# Designing a minibinder against a Caulobacter polyketide cyclase

The target was a polyketide cyclase from Caulobacter.

Target sequence: MIFETEIDIAAPPIKVWRALTDFAAYPKWHPFRTVKGELALGQKVKMLVKATPDRRRKDSGRITQLVPGEAITFTTGNPMLKHTECYTLTPSRRGVLVRHRTEMTGPAEFLFRFAKPFVANMRMASEVTDKALDRYLTTNAPPLSGARKRPRTRI

Starting binder sequence: EEEEEEEEEEEEMKLKRIYRFLDLVSKAIELVDAIETGKNAEELLKEFMEELKEYLKYEKEVEKKQ

Predicted structure:
């Protein structure tokens, strides 16, 4: 299974890149995961799925692509079931176009064929994540002036 | 407003559905890793099968509400 979502974020490229790579800040914005580890190509990272308080799942993963300011890829699992999430950043008129590619591949992929609708759920999770990233980067603490507070209705 | 509360409820249920799905994904990855590394996967297999069963029950109930 392979699909891609995208979102155009009205924020400076350095801030978008920082949000993706400042793993300690993930609990502030990422709805489903936290990441612990160092930002380095090939680095093992610990990824925790945010679930109900009594149901946490740990994923061990690795940073399998790291192009500063341009791309970061997280890979979890193994050759029988590999889950890859790749974020790529491209300049846009308003800021940065973030492409979020998701791949879940391998012989064990059939384990999810009973979890209908599998692709729809994965895509929905990616879209919610992309929106959360955009919200985190474009809705700072509310400015009391209000003149600039309504950026979200135009995205 | 009251419409905002309904939208937050729908969004919360959507997140909960995604959380249930991601838990299943994570458990499958743990199981496959234990099998490949030669670790005792019996407990992880039992846990995965229980979560798959609960997930399928949950998804069936969500479909009925639609």
């Amino acid at each position: 299974m392979i699909f891609e979502t995208e979102i155009d974020i009205a924020a400076p490229p350095i801030k978008v890149w920082r949000a993706l790579t400042d793993f300690a800040a993930y609990p502030k914005w990422h709805p489903f995961r936290t990441v612990k580890g160092e930002l380095a190509l090939g680095q093992k990272v610990k990824m925790l799925v945010k679930a109900t308080p009594d149901r946490r799942r740990k994923d061990s993963g690795r940073i399998t692509q790291l192009v500063p300011g341009e791309a970061i890829t997280f890979t979890t699992g193994n050759p029988m079931l590999k889950h890859t999430e790749c974020y790529t950043l491209t300049p846009s008129r308003r800021g940065v176009l973030v492409r979020h590619r998701t791949e879940m591949t391998g012989p064990a992929e059939f384990l999810f064929r009973f979890a209908k609708p599998f692709v729809a759920n994965m895509r929905m999770a990616s879209e919610v994540t992309d929106k959360a990233l955009d919200r985190y980067l474009t809705t700072n603490a509310p400015p009391l002036s209000g003149a600039r507070k309504r950026p979200r209705t135009r995205i | 407003e009251e419409e905002e509360e309904e939208e937050e409820e729908e969004e919360e249920m959507k997140l909960k559905r995604i959380y249930r799905f991601l838990d299943l994904v994570s458990k499958a990855i743990e199981l496959v890793d234990a099998i490949e590394t030669g670790k005792n996967a019996e407990e992880l297999l039992k846990e995965f099968m229980e979560e798959l069963k609960e997930y399928l029950k949950y998804e069936k109930e969500v479909e009925k509400k639609q």

All structures and binding outcomes described here were predicted by computation, not measured.

Variant 1. Think of Glu59Arg as a downgrade to predicted binding. It reversed a charge on the binder's second helix. Neither this variant nor the starting design settled into a reliable pose, so contacts could not explain the difference.

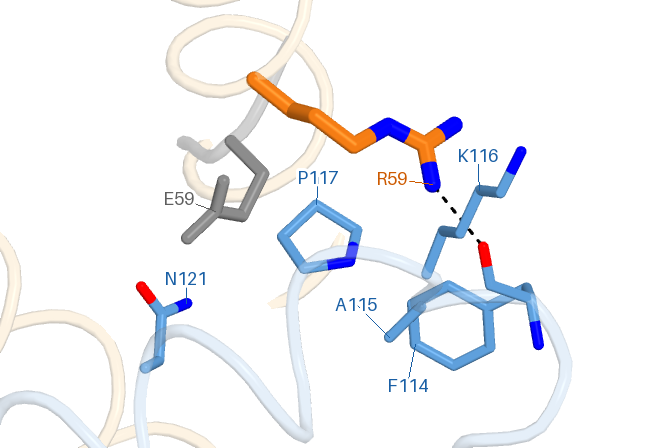
Glu59Arg with target Pro117 and Asn121, showing the old side chain in gray, the new one in orange and target residues in blue. Only one of the repeated predictions is pictured each time, with dashes for its possible hydrogen bonds; the text counts only contacts that most of the models share.

Variant 2. With Glu36Ala in place, the binder was predicted to match the best design so far, still the starting sequence. The small alanine, on the first helix, only grazed the target's Asn78 and Met80. The substitution was not kept.

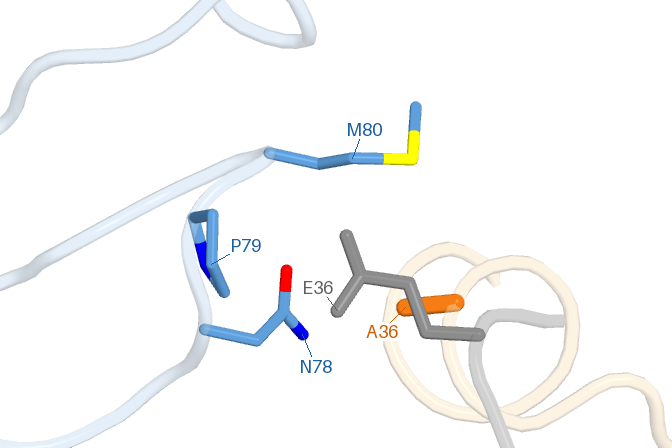
Glu36Ala with target Asn78, Pro79 and Met80.

Variant 3. Judged against the best design so far, Glu36Tyr improved predicted binding and was carried forward. Where glutamate had given no dependable pose, tyrosine lay against the target's Asn78, Pro79 and Met80. Since alanine had not helped, the gain probably came from a broad ring covering this loop, beyond simply removing a charge.

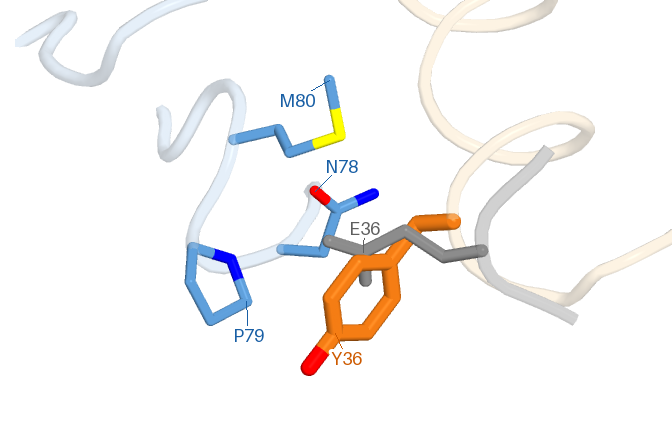
Glu36Tyr with target Asn78, Pro79 and Met80.

Variant 4. Versus the best design so far, Asp33Tyr was predicted to be a far weaker binder. Aspartate had only brushed the target's Asn78, yet with tyrosine the pose became uncertain. A bulky ring may not have fitted one helical turn from the binder's Tyr36.

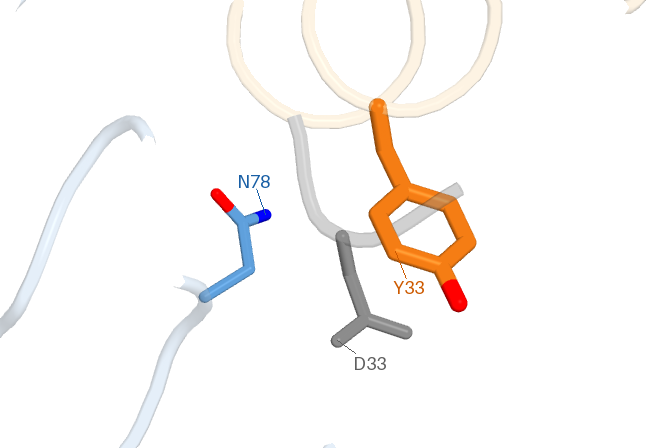
Asp33Tyr with target Asn78.

Variant 5. Think of Glu30Lys, Val32Asn, Leu52Phe and Glu54Asp together as a predicted downgrade. The binder's position 32 traded packing against the target's Met80, Leu81 and Ala108 for a hydrogen bond to Asn78. Phe52 reached target Phe118, while Lys30 and Asp54 made no lasting contact. Elsewhere, binder Asp23 lost its hydrogen bonds to target Thr52. Putting a polar amide at a nonpolar patch was a plausible cost, though it was not tested alone.

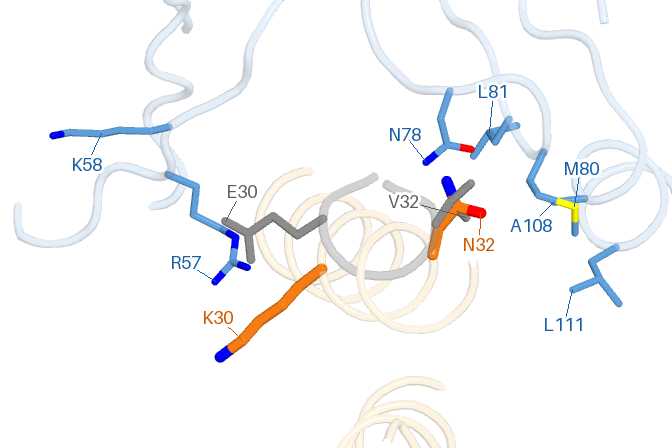
Val32Asn and Glu30Lys with target Arg57, Asn78, Met80 and Leu81.

Variant 6. With Ser26Asp and Tyr58Leu in place, the modelled binder underperformed the best design so far. Aspartate turned serine's packing against target Arg57 into a salt bridge, and position 58 stayed off the interface. However, binder Glu11 lost its salt bridge to target Arg135, so the new charge pair may have brought no net gain.

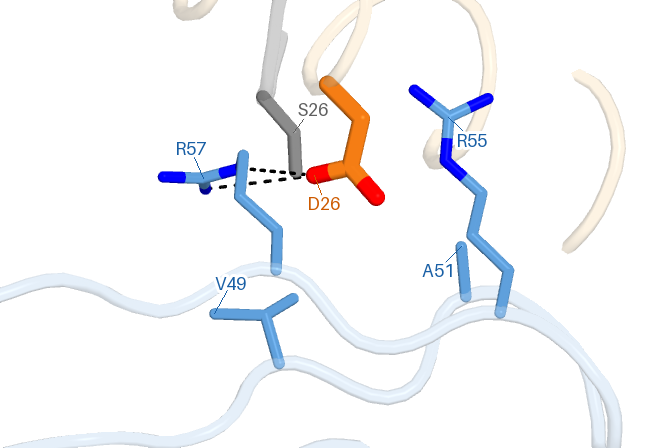
Ser26Asp with target Arg55 and Arg57.

Variant 7. Judged against the best design so far, Leu22Phe with Leu31Phe improved predicted binding, and both were kept. Leu22 had packed against the target's Phe32, and phenylalanine added Ala51 and Ala125. Position 31, previously without a stable contact, now met target Leu111. The larger rings likely covered more nonpolar surface, but their contributions could not be separated.

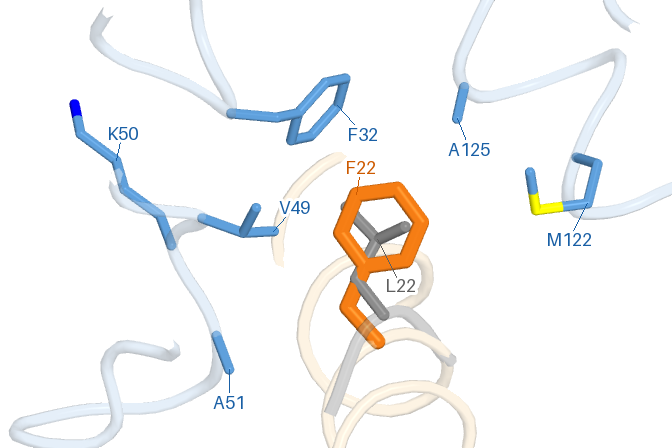
Leu22Phe with target Phe32, Ala51 and Ala125.

Variant 8. Versus the best design so far, Leu56Asn was predicted to be a far stronger binder and was carried forward. Leucine, on the second helix, had hardly reached the target's Phe114. Asparagine hydrogen-bonded to the backbone of Phe114 and Lys116, which a hydrocarbon side chain cannot do. Binder Arg17 also gained a hydrogen bond to target Asn121 and packing against Met124, suggesting that anchoring one helix helped seat the other.

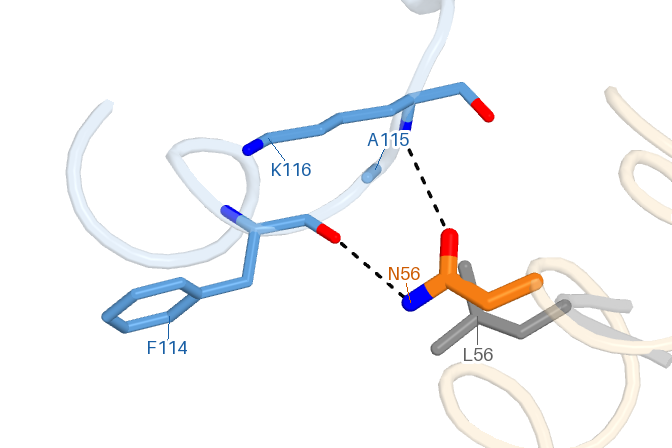
Leu56Asn with target Phe114, Ala115 and Lys116.

Variant 9. Think of Leu15Met, Phe21Ser, Ile35Val and Tyr55Phe together as a predicted upgrade, and all were kept. Met15 and Val35 preserved contacts with the target's Phe32 and Met80, respectively. Ser21 gave up packing against target Met122 but hydrogen-bonded to Asn121. Phe55 lost tyrosine's hydrogen bonds and packed against target Ala115, Pro117 and Phe118. Shrinking position 21 may have let the helix settle closer, since binder Leu24 and Val25 now reached target Phe112, but no substitution could be credited alone.

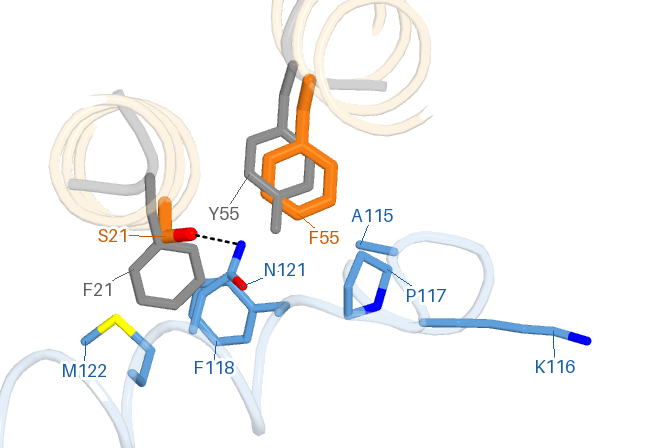
Tyr55Phe and Phe21Ser with target Ala115, Pro117, Phe118 and Asn121.

Variant 10. With Val32Ala in place, the binder was predicted to match the best design so far, which was retained. Alanine kept contact with the target's Met80 but lost Leu81, while binder Leu24 and Val25 shifted from target Phe112 to Phe118 and Met104, respectively. Valine's full reach seemed dispensable.

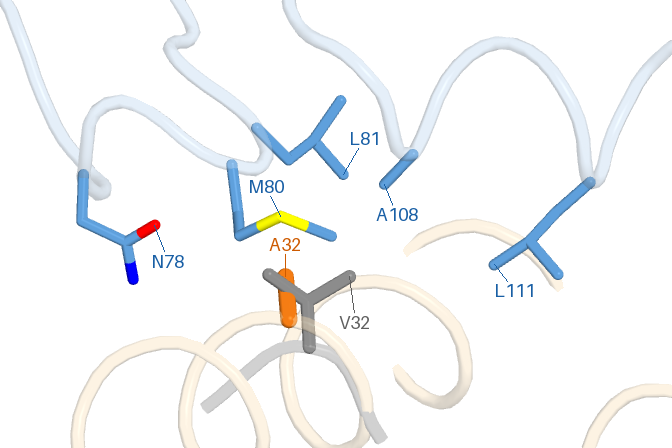
Val32Ala with target Met80 and Leu81.

Variant 11. Judged against the best design so far, Glu4Lys left predicted binding about the same and was not kept. Glutamate had only skimmed the target's Arg148 and Lys149, and lysine found no regular partner. Such a marginal contact probably contributed little, despite the complementary charges.

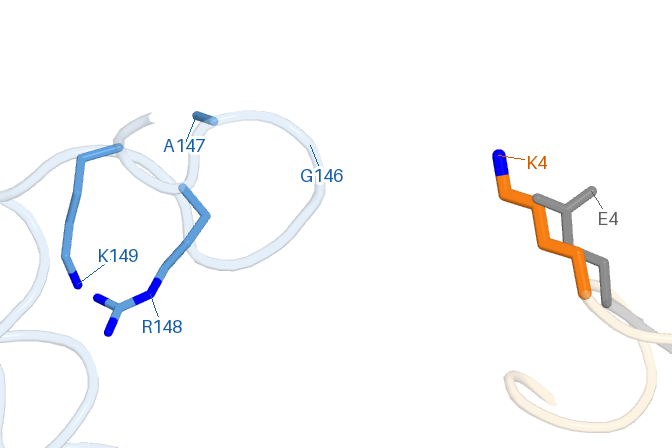
Glu4Lys with target Arg148 and Lys149.

Variant 12. Versus the best design so far, Leu45Phe with Glu59Met was predicted to be the weaker binder. Position 45 only grazed the target's Leu111 with either residue. Methionine kept glutamate's packing against target Pro117 but lost its hydrogen bond to Asn121, and binder Arg17 lost its bond to Asn121 too. Disrupting this polar cluster was a likely cause.

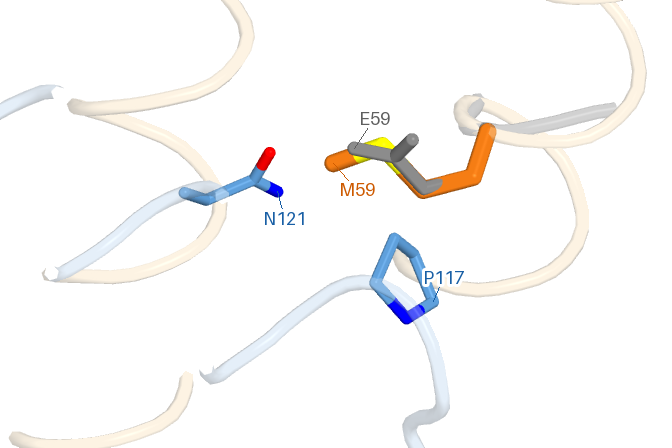
Glu59Met with target Pro117 and Asn121.

Variant 13. Think of Leu45Phe with Glu54Lys as neutral for predicted binding, and neither was kept. Phe45 again hardly reached the target's Leu111, and position 54 stayed out of contact. Because Leu45Phe was tolerated here, Glu59Met became the likelier source of the previous variant's loss.

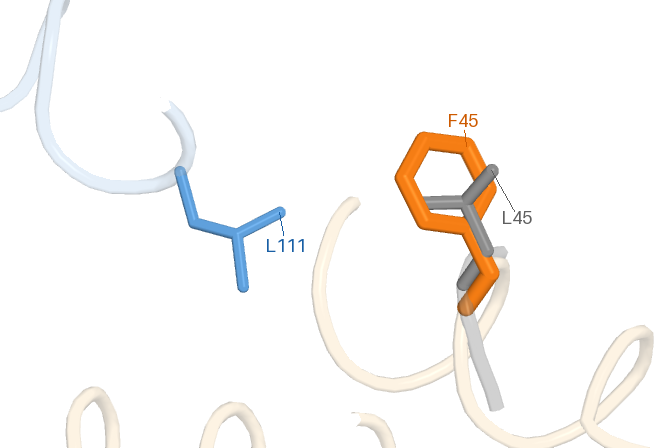
Leu45Phe with target Leu111.

Variant 14. With Tyr19Phe in place, the modelled binder matched the best design so far, and tyrosine stayed. Both rings packed against the target's Phe32, Lys50, Thr52 and Pro53, suggesting that the hydroxyl mattered little. New contacts from binder Asp23 and Ile29 brought no clear benefit.

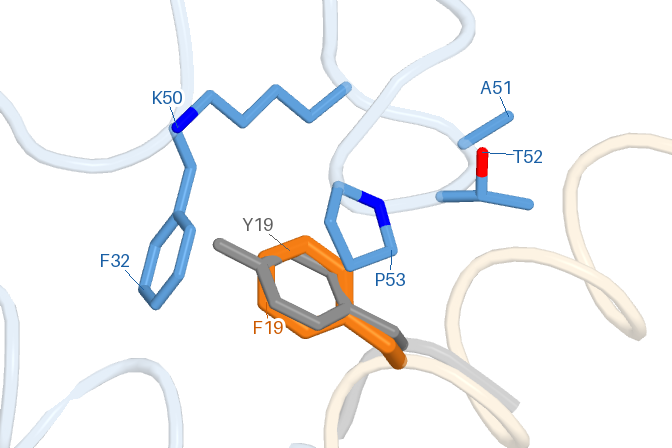
Tyr19Phe with target Phe32, Lys50, Thr52 and Pro53.

Variant 15. Judged against the best design so far, Glu8Gly, Phe22Ile, Leu24Glu and Phe55Asp together greatly diminished predicted binding. No reliable pose remained. Glu8 had made no consistent contact, but the other positions had packed against nonpolar target residues, including Phe32, Phe112 and Phe118. Burying carboxylates is costly, and glycine tends to destabilize helices, so several causes were possible.

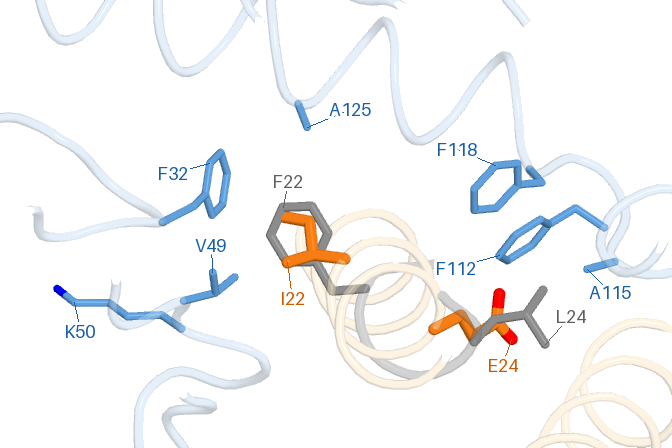
Phe22Ile and Leu24Glu with target Phe32, Phe112 and Ala125.

Variant 16. Versus the best design so far, the variant with Arg17Asn, Ile18Trp, Leu24Phe and Phe55Val was predicted to bind far more weakly. The pose again became uncertain. Tryptophan may have crowded the site where isoleucine met the target's Phe32, Met124 and Ala125, while asparagine lacked arginine's reach toward Asn121. Altered packing at binder positions 24 and 55 could also have contributed.

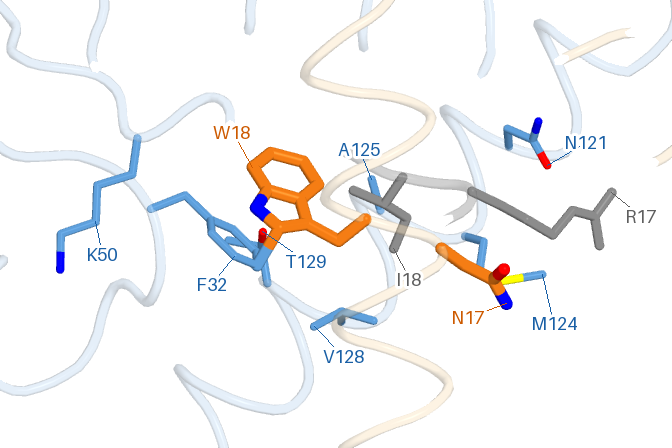
Ile18Trp and Arg17Asn with target Phe32, Asn121, Met124 and Ala125.

Variant 17. Think of Leu24Ile with Val32Ile as a large downgrade to predicted binding. Position 24 still packed against the target's Phe112, and position 32 added Ala108 and Leu111 to Met80 and Leu81. These contacts did not explain the loss, although a poor fit of either isoleucine was possible.

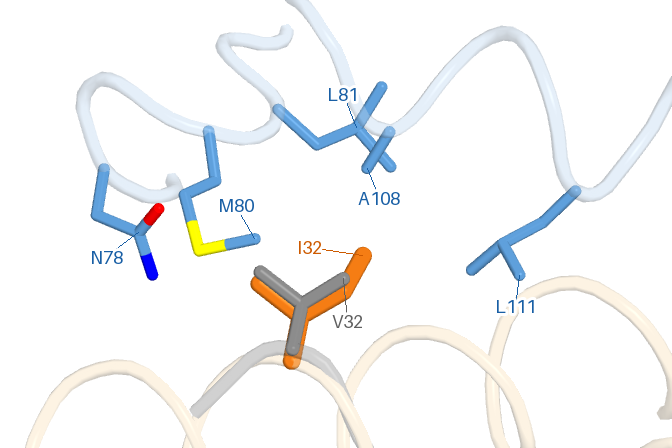
Val32Ile with target Met80, Leu81, Ala108 and Leu111.

Variant 18. With Ser21Tyr, Phe22Met, Tyr36Val and Phe55Leu in place, the binder was predicted to fall far behind the best design so far. Tyr21 reached the target's Pro117 but lost serine's hydrogen bond to Asn121. Met22 retained only target Phe32, Val36 just brushed Asn78 and Met80, and Leu55 scarcely reached Ala115. Losing those aromatic rings together probably stripped away too much packing.

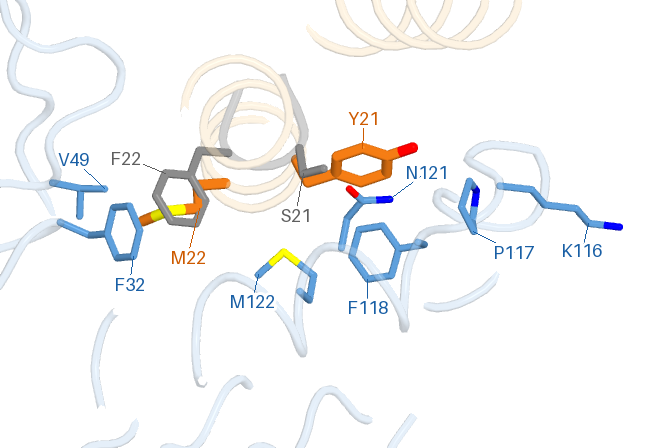
Ser21Tyr and Phe22Met with target Phe32, Pro117, Asn121 and Met122.

Variant 19. Judged against the best design so far, Ile18Ala with Glu59Arg greatly diminished predicted binding. Alanine kept contact with the target's Phe32 but lost Met124 and Ala125, probably leaving a gap. Arginine still packed against target Pro117 but, like methionine earlier, lacked glutamate's hydrogen bond to Asn121. Either change could have contributed.

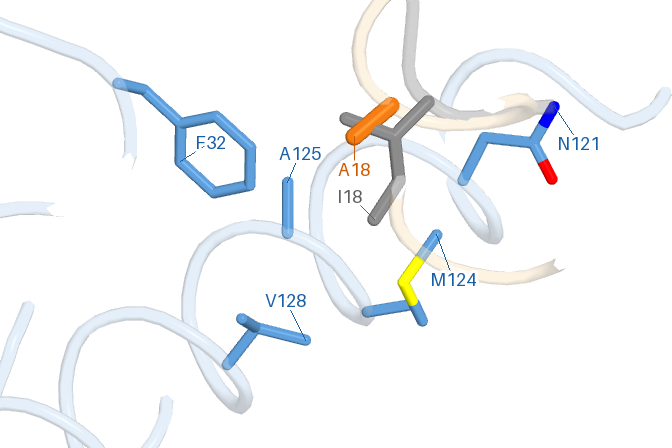
Ile18Ala with target Phe32, Met124 and Ala125.

The best design overall was variant 9, predicted to bind far better than the start and with a confidently modelled interface. It carried Leu15Met, Phe21Ser, Leu22Phe, Leu31Phe, Ile35Val, Glu36Tyr, Tyr55Phe and Leu56Asn.

Final binder sequence: EEEEEEEEEEEEMKMKRIYRSFDLVSKAIEFVDAVYTGKNAEELLKEFMEELKEFNKYEKEVEKKQ

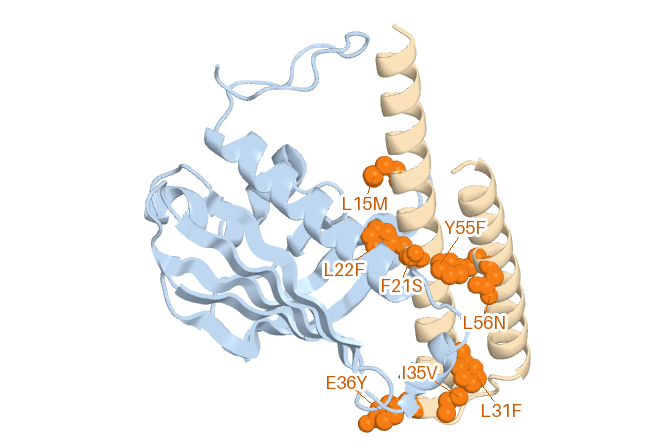
The final complex, with the target in pale blue, the binder in pale orange and side chains that differ from the start as orange spheres.

The predictions favored nonpolar packing along the binder's first helix: Ile18, a ring at 19 and Phe22 around the target's Phe32, Leu24 against Phe112, Phe31 against Leu111, and Tyr36 over the loop from Asn78 to Met80. On the second helix, they favored Phe55 against target Pro117 and Phe118, and above all Asn56 bonding to the backbone at Phe114. Binder Arg17, Ser21 and Glu59 supplied polar partners for target Asn121, and valine or alanine sufficed at binder position 32. The evidence was most direct for Tyr36 and Asn56, each tested alone.

The predictions disfavored tyrosine at binder position 33 and replacing Glu59 with arginine. Less certainly, because the substitutions came in groups, they argued against charges on the nonpolar face, removing the rings at 22, 36 and 55, resizing Ile18, or pairing isoleucines at 24 and 32. Extra contacts or a new salt bridge did not guarantee better predicted binding.